# Mutating a minibinder against a Tenderia DUF2750 protein

The target is a DUF2750 domain-containing protein from Tenderia: MSKPLSTTELDAIERMPAEQRYDYFIRKTVELKQVWGLAGDEGWVILTEAGEEHLPVWPHREMAAAWASGEFADCQPQAIPLTDWLDKWLPGMERDELLPAVCPDKEGDCIIVAAAELLHETHAAGAQ

The starting minibinder has 63 residues: RYADEFEFEGMSEEEYRRILALPRYRVRIVMEDGRLVMIVIDEEGNEARARARRVLAPPDFAR

Computed backbone of the complex, before any changes:
Amino acid sequence: MSKPLSTTELDAIERMPAEQRYDYFIRKTVELKQVWGLAGDEGWVILTEAGEEHLPVWPHREMAAAWASGEFADCQPQAIPLTDWLDKWLPGMERDELLPAVCPDKEGDCIIVAAAELLHETHAAGAQ
Amino acid sequence: RYADEFEFEGMSEEEYRRILALPRYRVRIVMEDGRLVMIVIDEEGNEARARARRVLAPPDFAR
């Protein structure tokens, strides 16, 4: 059983600017060997607007869980193993033009990057 | 690929598309008036709003 993220730790992450949470996401997904998204019975949450598609992702279950309300009340956090993220998800996302929306905070603030860029940066972080 | 319903508010559609072509960009994903909205934010703090929706999908790489 992994340790729950404390309220103090969660608040600290939420206070980071989006660029810092992006770097935090990469470091923590390598450390914890998993990525969190939101999923319901019919699949994973994807946000669509103006012909664009975005996959919201988080480094911690608790951050994803905070989004499982309102429009997303029928969804729950779901983990993606880091090996699947690197070997299947990010390459497939690049092919399908699905962009990661990295670690939205409580106000929805986040960075969007190309899946290939995130793949490259995550591999670089894992080689350290 | 999923279809989207979109209304531009704030910056022009041309400016919005320019930002989306950048290698990375900042957004805010919010609920406004009971509707999901993607707000794209440029370097000067100008905002463009697009009505967004969530979909549930089983992409082939998730299997």

The site offers two strand edges for backbone pairing, around target Trp44–Thr48 and Gly108–Ile112, amid hydrophobic and acidic side chains. Nothing here is measured; every structure and effect is predicted.

Each mutant is compared with the template, the best design so far. Mutations are always in the binder, and target residues are labelled as such.

## Phenylalanine in place of Tyr2, aspartate in place of Ala62

Both sit in loops: Tyr2 has no lasting contact, while Ala62 rests against target Trp89. This mutant is flagged as probably looser than the template in the prediction. Asp62 only grazes the tryptophan. A charge may suit that ring poorly, though Phe2, still out of contact, could share the blame.

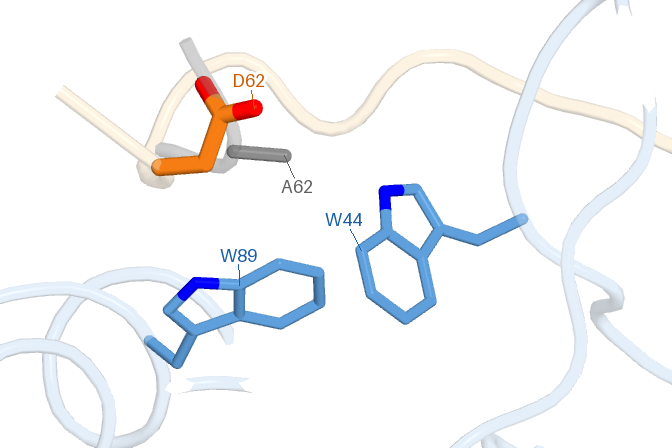
Aspartate (orange) in place of Ala62 (gray), with target Trp44 and Trp89 in blue. Here and below, any dashes link polar atoms that lie close in one sampled model; only those that persist from model to model count as bonds in the text.

## Glutamine in place of Arg1

Arg1, at the binder's tip, forms a salt bridge with target Glu97. The prediction suggests little change in affinity. Gln1 finds no regular partner, so the bridge appears dispensable.

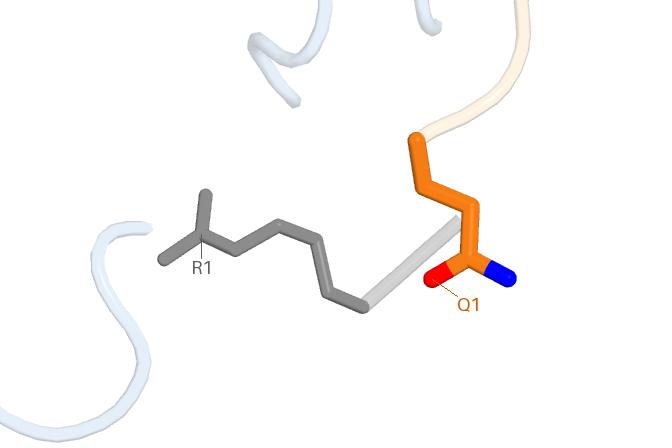
Glutamine in place of Arg1, with the old binder overlaid on the new pose.

## Alanine in place of Arg24, isoleucine in place of Val27

On strand 2, Arg24 lies against target Tyr22, Ile111 and Val113, while Val27 pairs with target Cys110 and touches target Ile112. The modelled mutant seems to bind less strongly. Ile27 keeps its contacts, but Ala24 hardly reaches the surface, making lost packing a plausible cause.

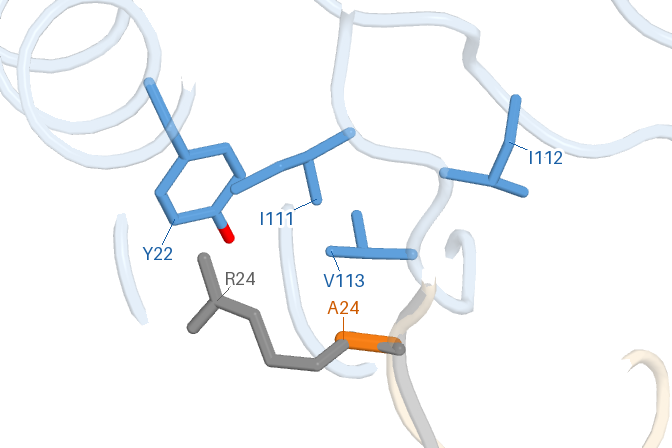
Alanine in place of Arg24, with target Tyr22, Ile111, Ile112 and Val113.

## Glycine in place of Pro23

Pro23, in the loop before strand 2, skims target Ile112, Val113 and Ala114. Predicted binding improves, and this becomes the template. Gly23 makes a backbone hydrogen bond with target Ala114, and binder Met38 now reaches target Ile112. Glycine has the flexibility and backbone NH that proline lacks, which probably lets the strand pairing extend.

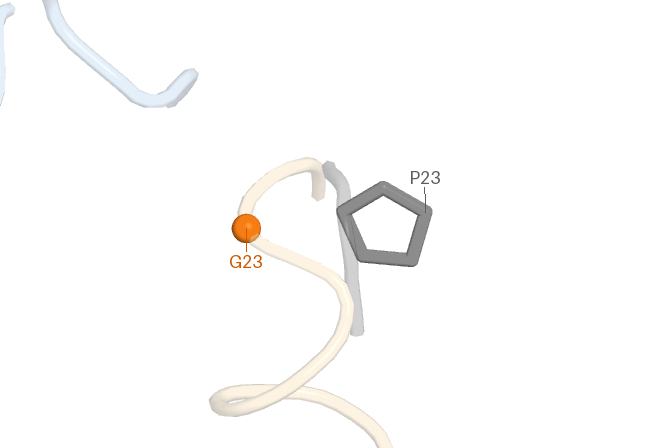
Glycine in place of Pro23.

## Isoleucine in place of Met38, lysine in place of Arg54

Met38, on strand 3, touches target Glu49, His54 and Ile112; Arg54, on strand 5, meets target Phe72 and forms a salt bridge with target Asp74. With both mutations, affinity is expected to increase, and both are kept.

Lys54 retains those partners, adding packing against target Val45 and a hydrogen bond to the backbone of target Glu71. Ile38 keeps only target Glu49, and binder Tyr25 loses its bond to target His54. Lysine looks the likelier contributor, but neither mutation is tested alone.

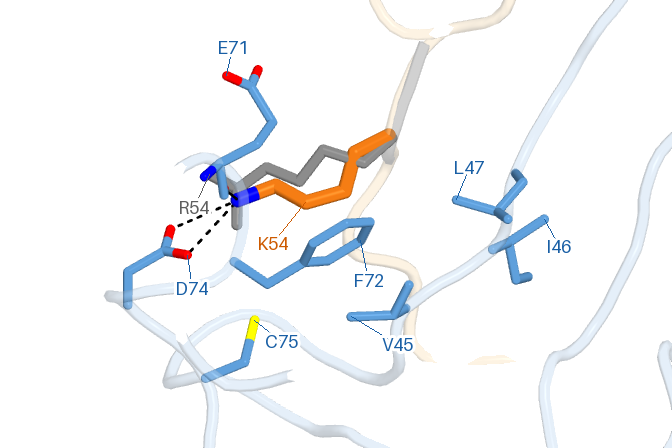
Lysine in place of Arg54, with target Val45, Glu71, Phe72 and Asp74.

## Aspartate in place of Ile29, isoleucine in place of Val55

Ile29, on strand 2, nestles against target Leu47 and Trp67 and pairs with target Gly108. Val55, on strand 5, pairs with target Ile46. The prediction flags this mutant as far looser, and no reliable bound arrangement emerges. Burying a charge in a hydrophobic patch is a reasonable suspect.

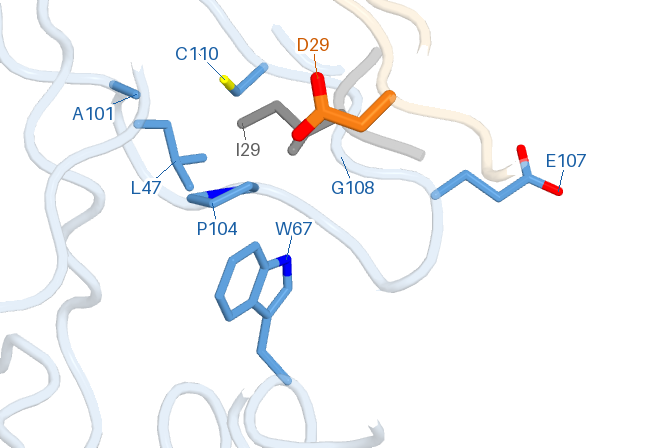
Aspartate in place of Ile29, with target Leu47, Trp67 and Gly108.

## Valine in place of Ile29, proline in place of Arg53

Ile29 covers that same patch, while Arg53, on strand 5, pairs with the backbone of target Thr48. The forecast is a large affinity loss, and again the binder cannot be placed with confidence. Proline may disrupt strand pairing, and valine may underfill the patch; their effects cannot be separated.

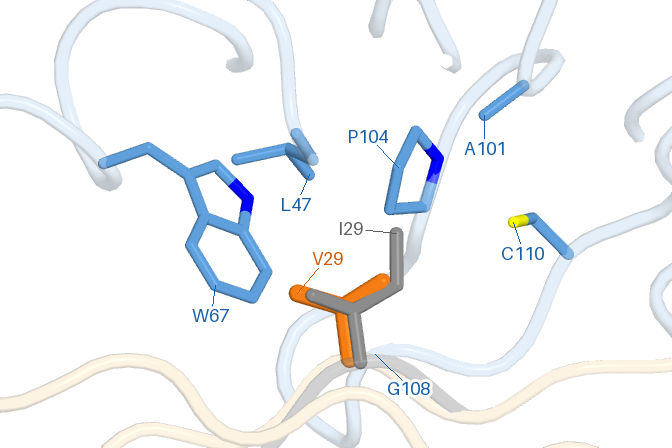
Valine in place of Ile29, with target Leu47, Trp67 and Gly108.

## Asparagine in place of Ile38

Ile38 leans on target Glu49. This mutant appears to bind less strongly in the model, although Asn38 hydrogen-bonds to target Glu49 and His54, and binder Tyr25 regains its bond to that histidine. The new bonds may not repay the cost of stripping water from an amide.

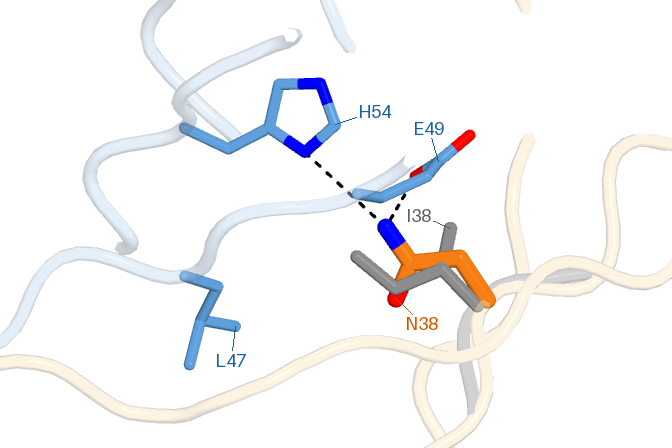
Asparagine in place of Ile38, with target Leu47, Glu49 and His54.

## Lysine in place of both Arg24 and Arg63

Besides its packing, the template's Arg24 forms salt bridges with target Glu19, Glu117 and Glu121. The backbone of terminal Arg63 bonds to target Lys88. Computed binding remains comparable, so the template stays. Lys63 loses that bond, while Lys24 gives up only target Glu19, suggesting that either long, positive side chain serves at position 24.

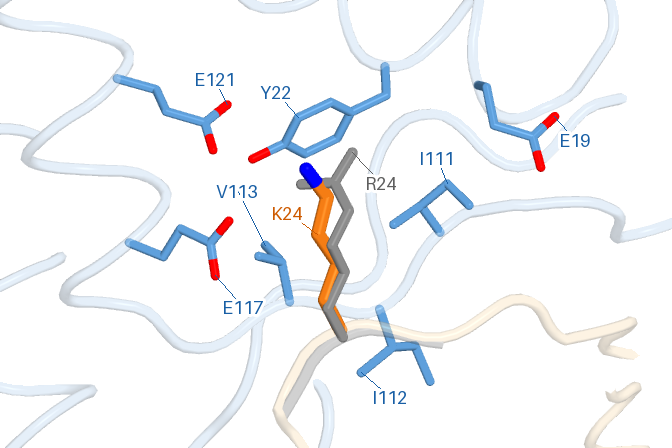
Lysine in place of Arg24, with target Glu19, Tyr22, Glu117 and Glu121.

## Tyrosine in place of Arg28, histidine in place of Arg53

Arg28, on strand 2, lies along target Gly108 and Asp109; Arg53 pairs with target Thr48. With these mutations, affinity is expected to stay put, and neither is kept. Tyr28 still touches the aspartate and His53 preserves the backbone bond, so side-chain identity may be secondary here.

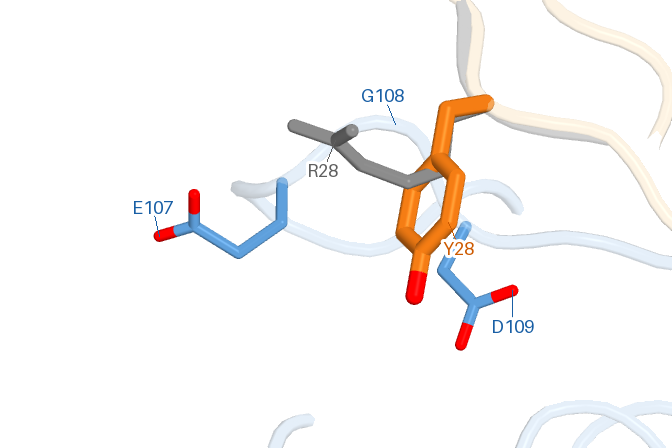
Tyrosine in place of Arg28, with target Glu107, Gly108 and Asp109.

## Proline in place of Phe6, lysine in place of Leu20

Loop residue Phe6 touches target Ala50, and Leu20, on the helix, touches target Glu52. The pair is predicted to bind more tightly and joins the template.

Lys20 forms salt bridges with target Glu49 and Glu52, while Pro6 makes only glancing contact. Binder Tyr25 gains a hydrogen bond to target Glu52, and binder Ile38 reaches target Leu47. Matching the acidic surface plausibly helps, though proline may contribute too.

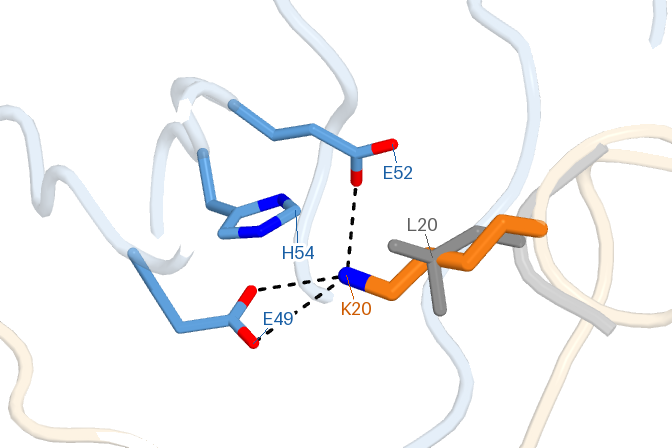
Lysine in place of Leu20, with target Glu49, Glu52 and His54.

## Tryptophan in place of Asp4, tyrosine in place of Leu56

Loop residue Asp4 brushes target Ala50; Leu56, on strand 5, covers target Glu42, Gly43 and Val45. The prediction points to an affinity loss. Trp4 remains peripheral, and Tyr56 keeps the packing while adding a hydrogen bond to target Asp74. The contacts do not explain this result.

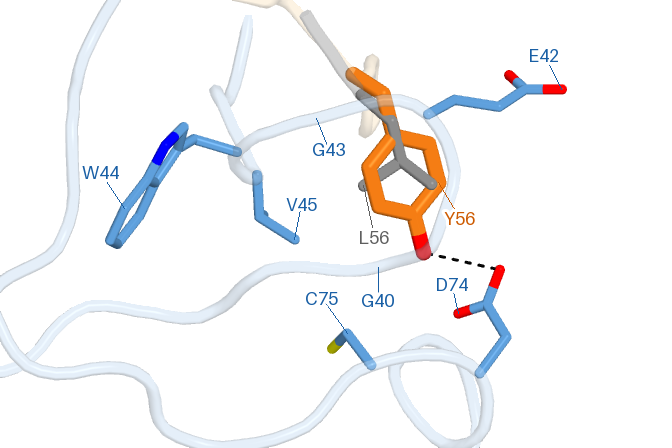
Tyrosine in place of Leu56, with target Glu42, Gly43, Val45 and Asp74.

## Methionine in place of Val27

Val27 pairs with target Cys110 and sits against target Ile112. The modelled mutant seems to hold the target less tightly. Met27 adds packing against target His54 and Cys110, but binder Arg24, Arg26 and Ile38 lose contact with target Tyr22, Ile111 and Leu47, respectively. Despite some gains elsewhere, the longer side chain may unsettle the fit.

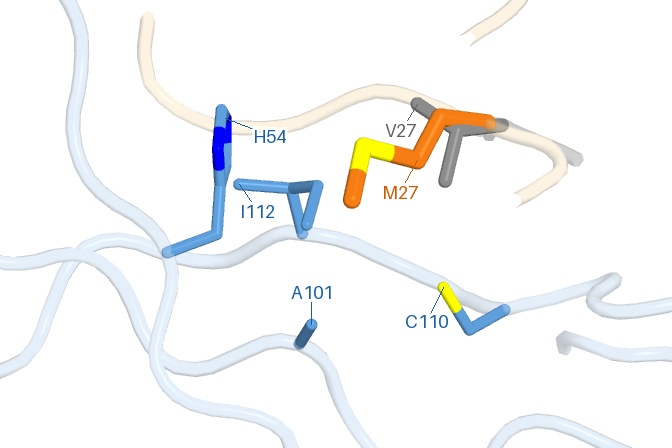
Methionine in place of Val27, with target His54, Cys110 and Ile112.

## Arginine in place of Leu36, histidine in place of Arg63

Leu36, on strand 3, rests against target Phe72, and Arg63 bonds to target Lys88. Predicted binding deteriorates. Arg36 trades the ring for a salt bridge with target Glu71, and His63 loses the terminal bond. Binder Ile38 and Lys54 also slip off target Leu47 and Val45, so lost hydrophobic contact may outweigh the bridge.

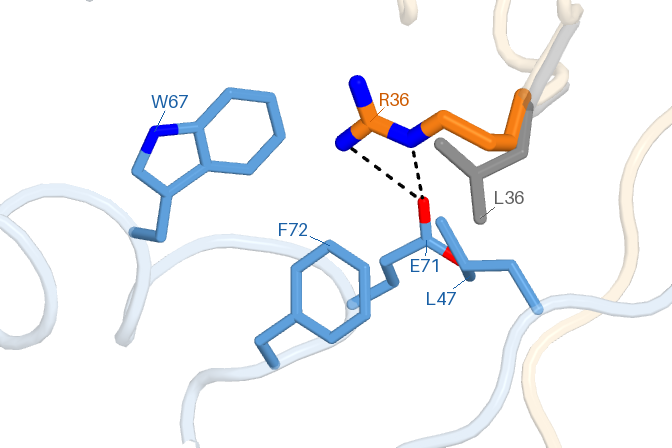
Arginine in place of Leu36, with target Leu47, Trp67, Glu71 and Phe72.

## Phenylalanine in place of Leu36

Here Leu36, the neighbour of target Phe72, changes alone. Affinity is expected to decrease. Phe36 touches target Leu47, Glu71 and Phe72, yet binder Ile38 and Lys54 lose the same contacts as with arginine. Both larger residues may crowd a space that leucine fits.

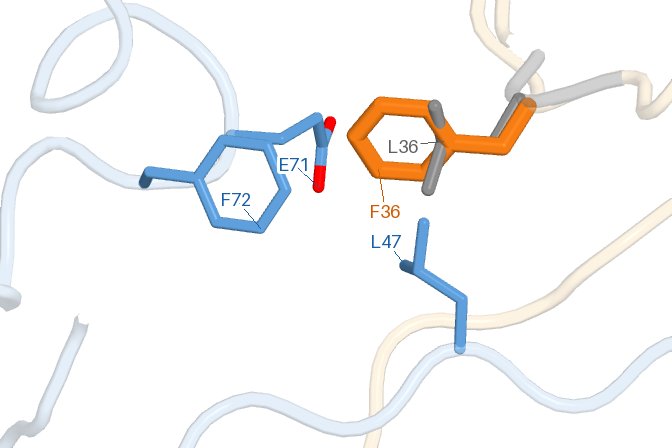
Phenylalanine in place of Leu36, with target Leu47, Glu71 and Phe72.

## Valine in place of Ile38, lysine in place of Pro58

Ile38 touches target Leu47 and Glu49, while loop residue Pro58 skims target Glu42 and Gly43. The mutant is predicted to be about level with the template, which stays. Val38 loses target Leu47, whereas Lys58 settles against target Glu42 and Gly43, and binder Asp60 forms a salt bridge with target Arg95. Gains and losses may cancel.

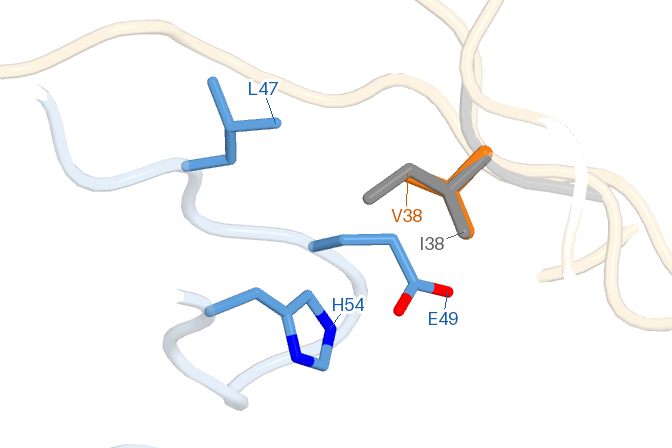
Valine in place of Ile38, with target Leu47, Glu49 and His54.

## What this target wants

The best design carries Pro6, Lys20, Gly23, Ile38 and Lys54: RYADEPEFEGMSEEEYRRIKALGRYRVRIVMEDGRLVIIVIDEEGNEARARARKVLAPPDFAR

It is predicted to bind far better than the starting design, with a confidently modelled interface.

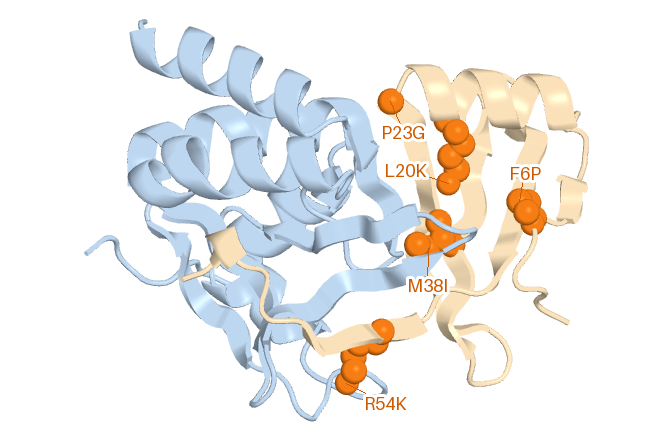
The final complex, with the target pale blue, the binder pale orange and mutated side chains as orange spheres.

The predictions favor backbone pairing along both target edges, through binder positions 23, 25, 27 and 29 on one side and 53, 55 and 57 on the other. Glycine at 23 is the only gain traced to a single mutation.

For packing, they favor moderately sized aliphatic residues in the binder: Val27, Ile29, Leu36, Leu56 and isoleucine or valine at 38, with Phe61 and Ala62 against target Trp89. Long, positive side chains at binder positions 20, 24, 26 and 54 complement the target's acidic surface.

They disfavor methionine at 27, extra bulk at 36 and asparagine at 38, even when these add contacts. Paired mutations also caution, less directly, against aspartate at 29 or 62, alanine at 24, tyrosine at 56 and proline in the pairing strand at 53.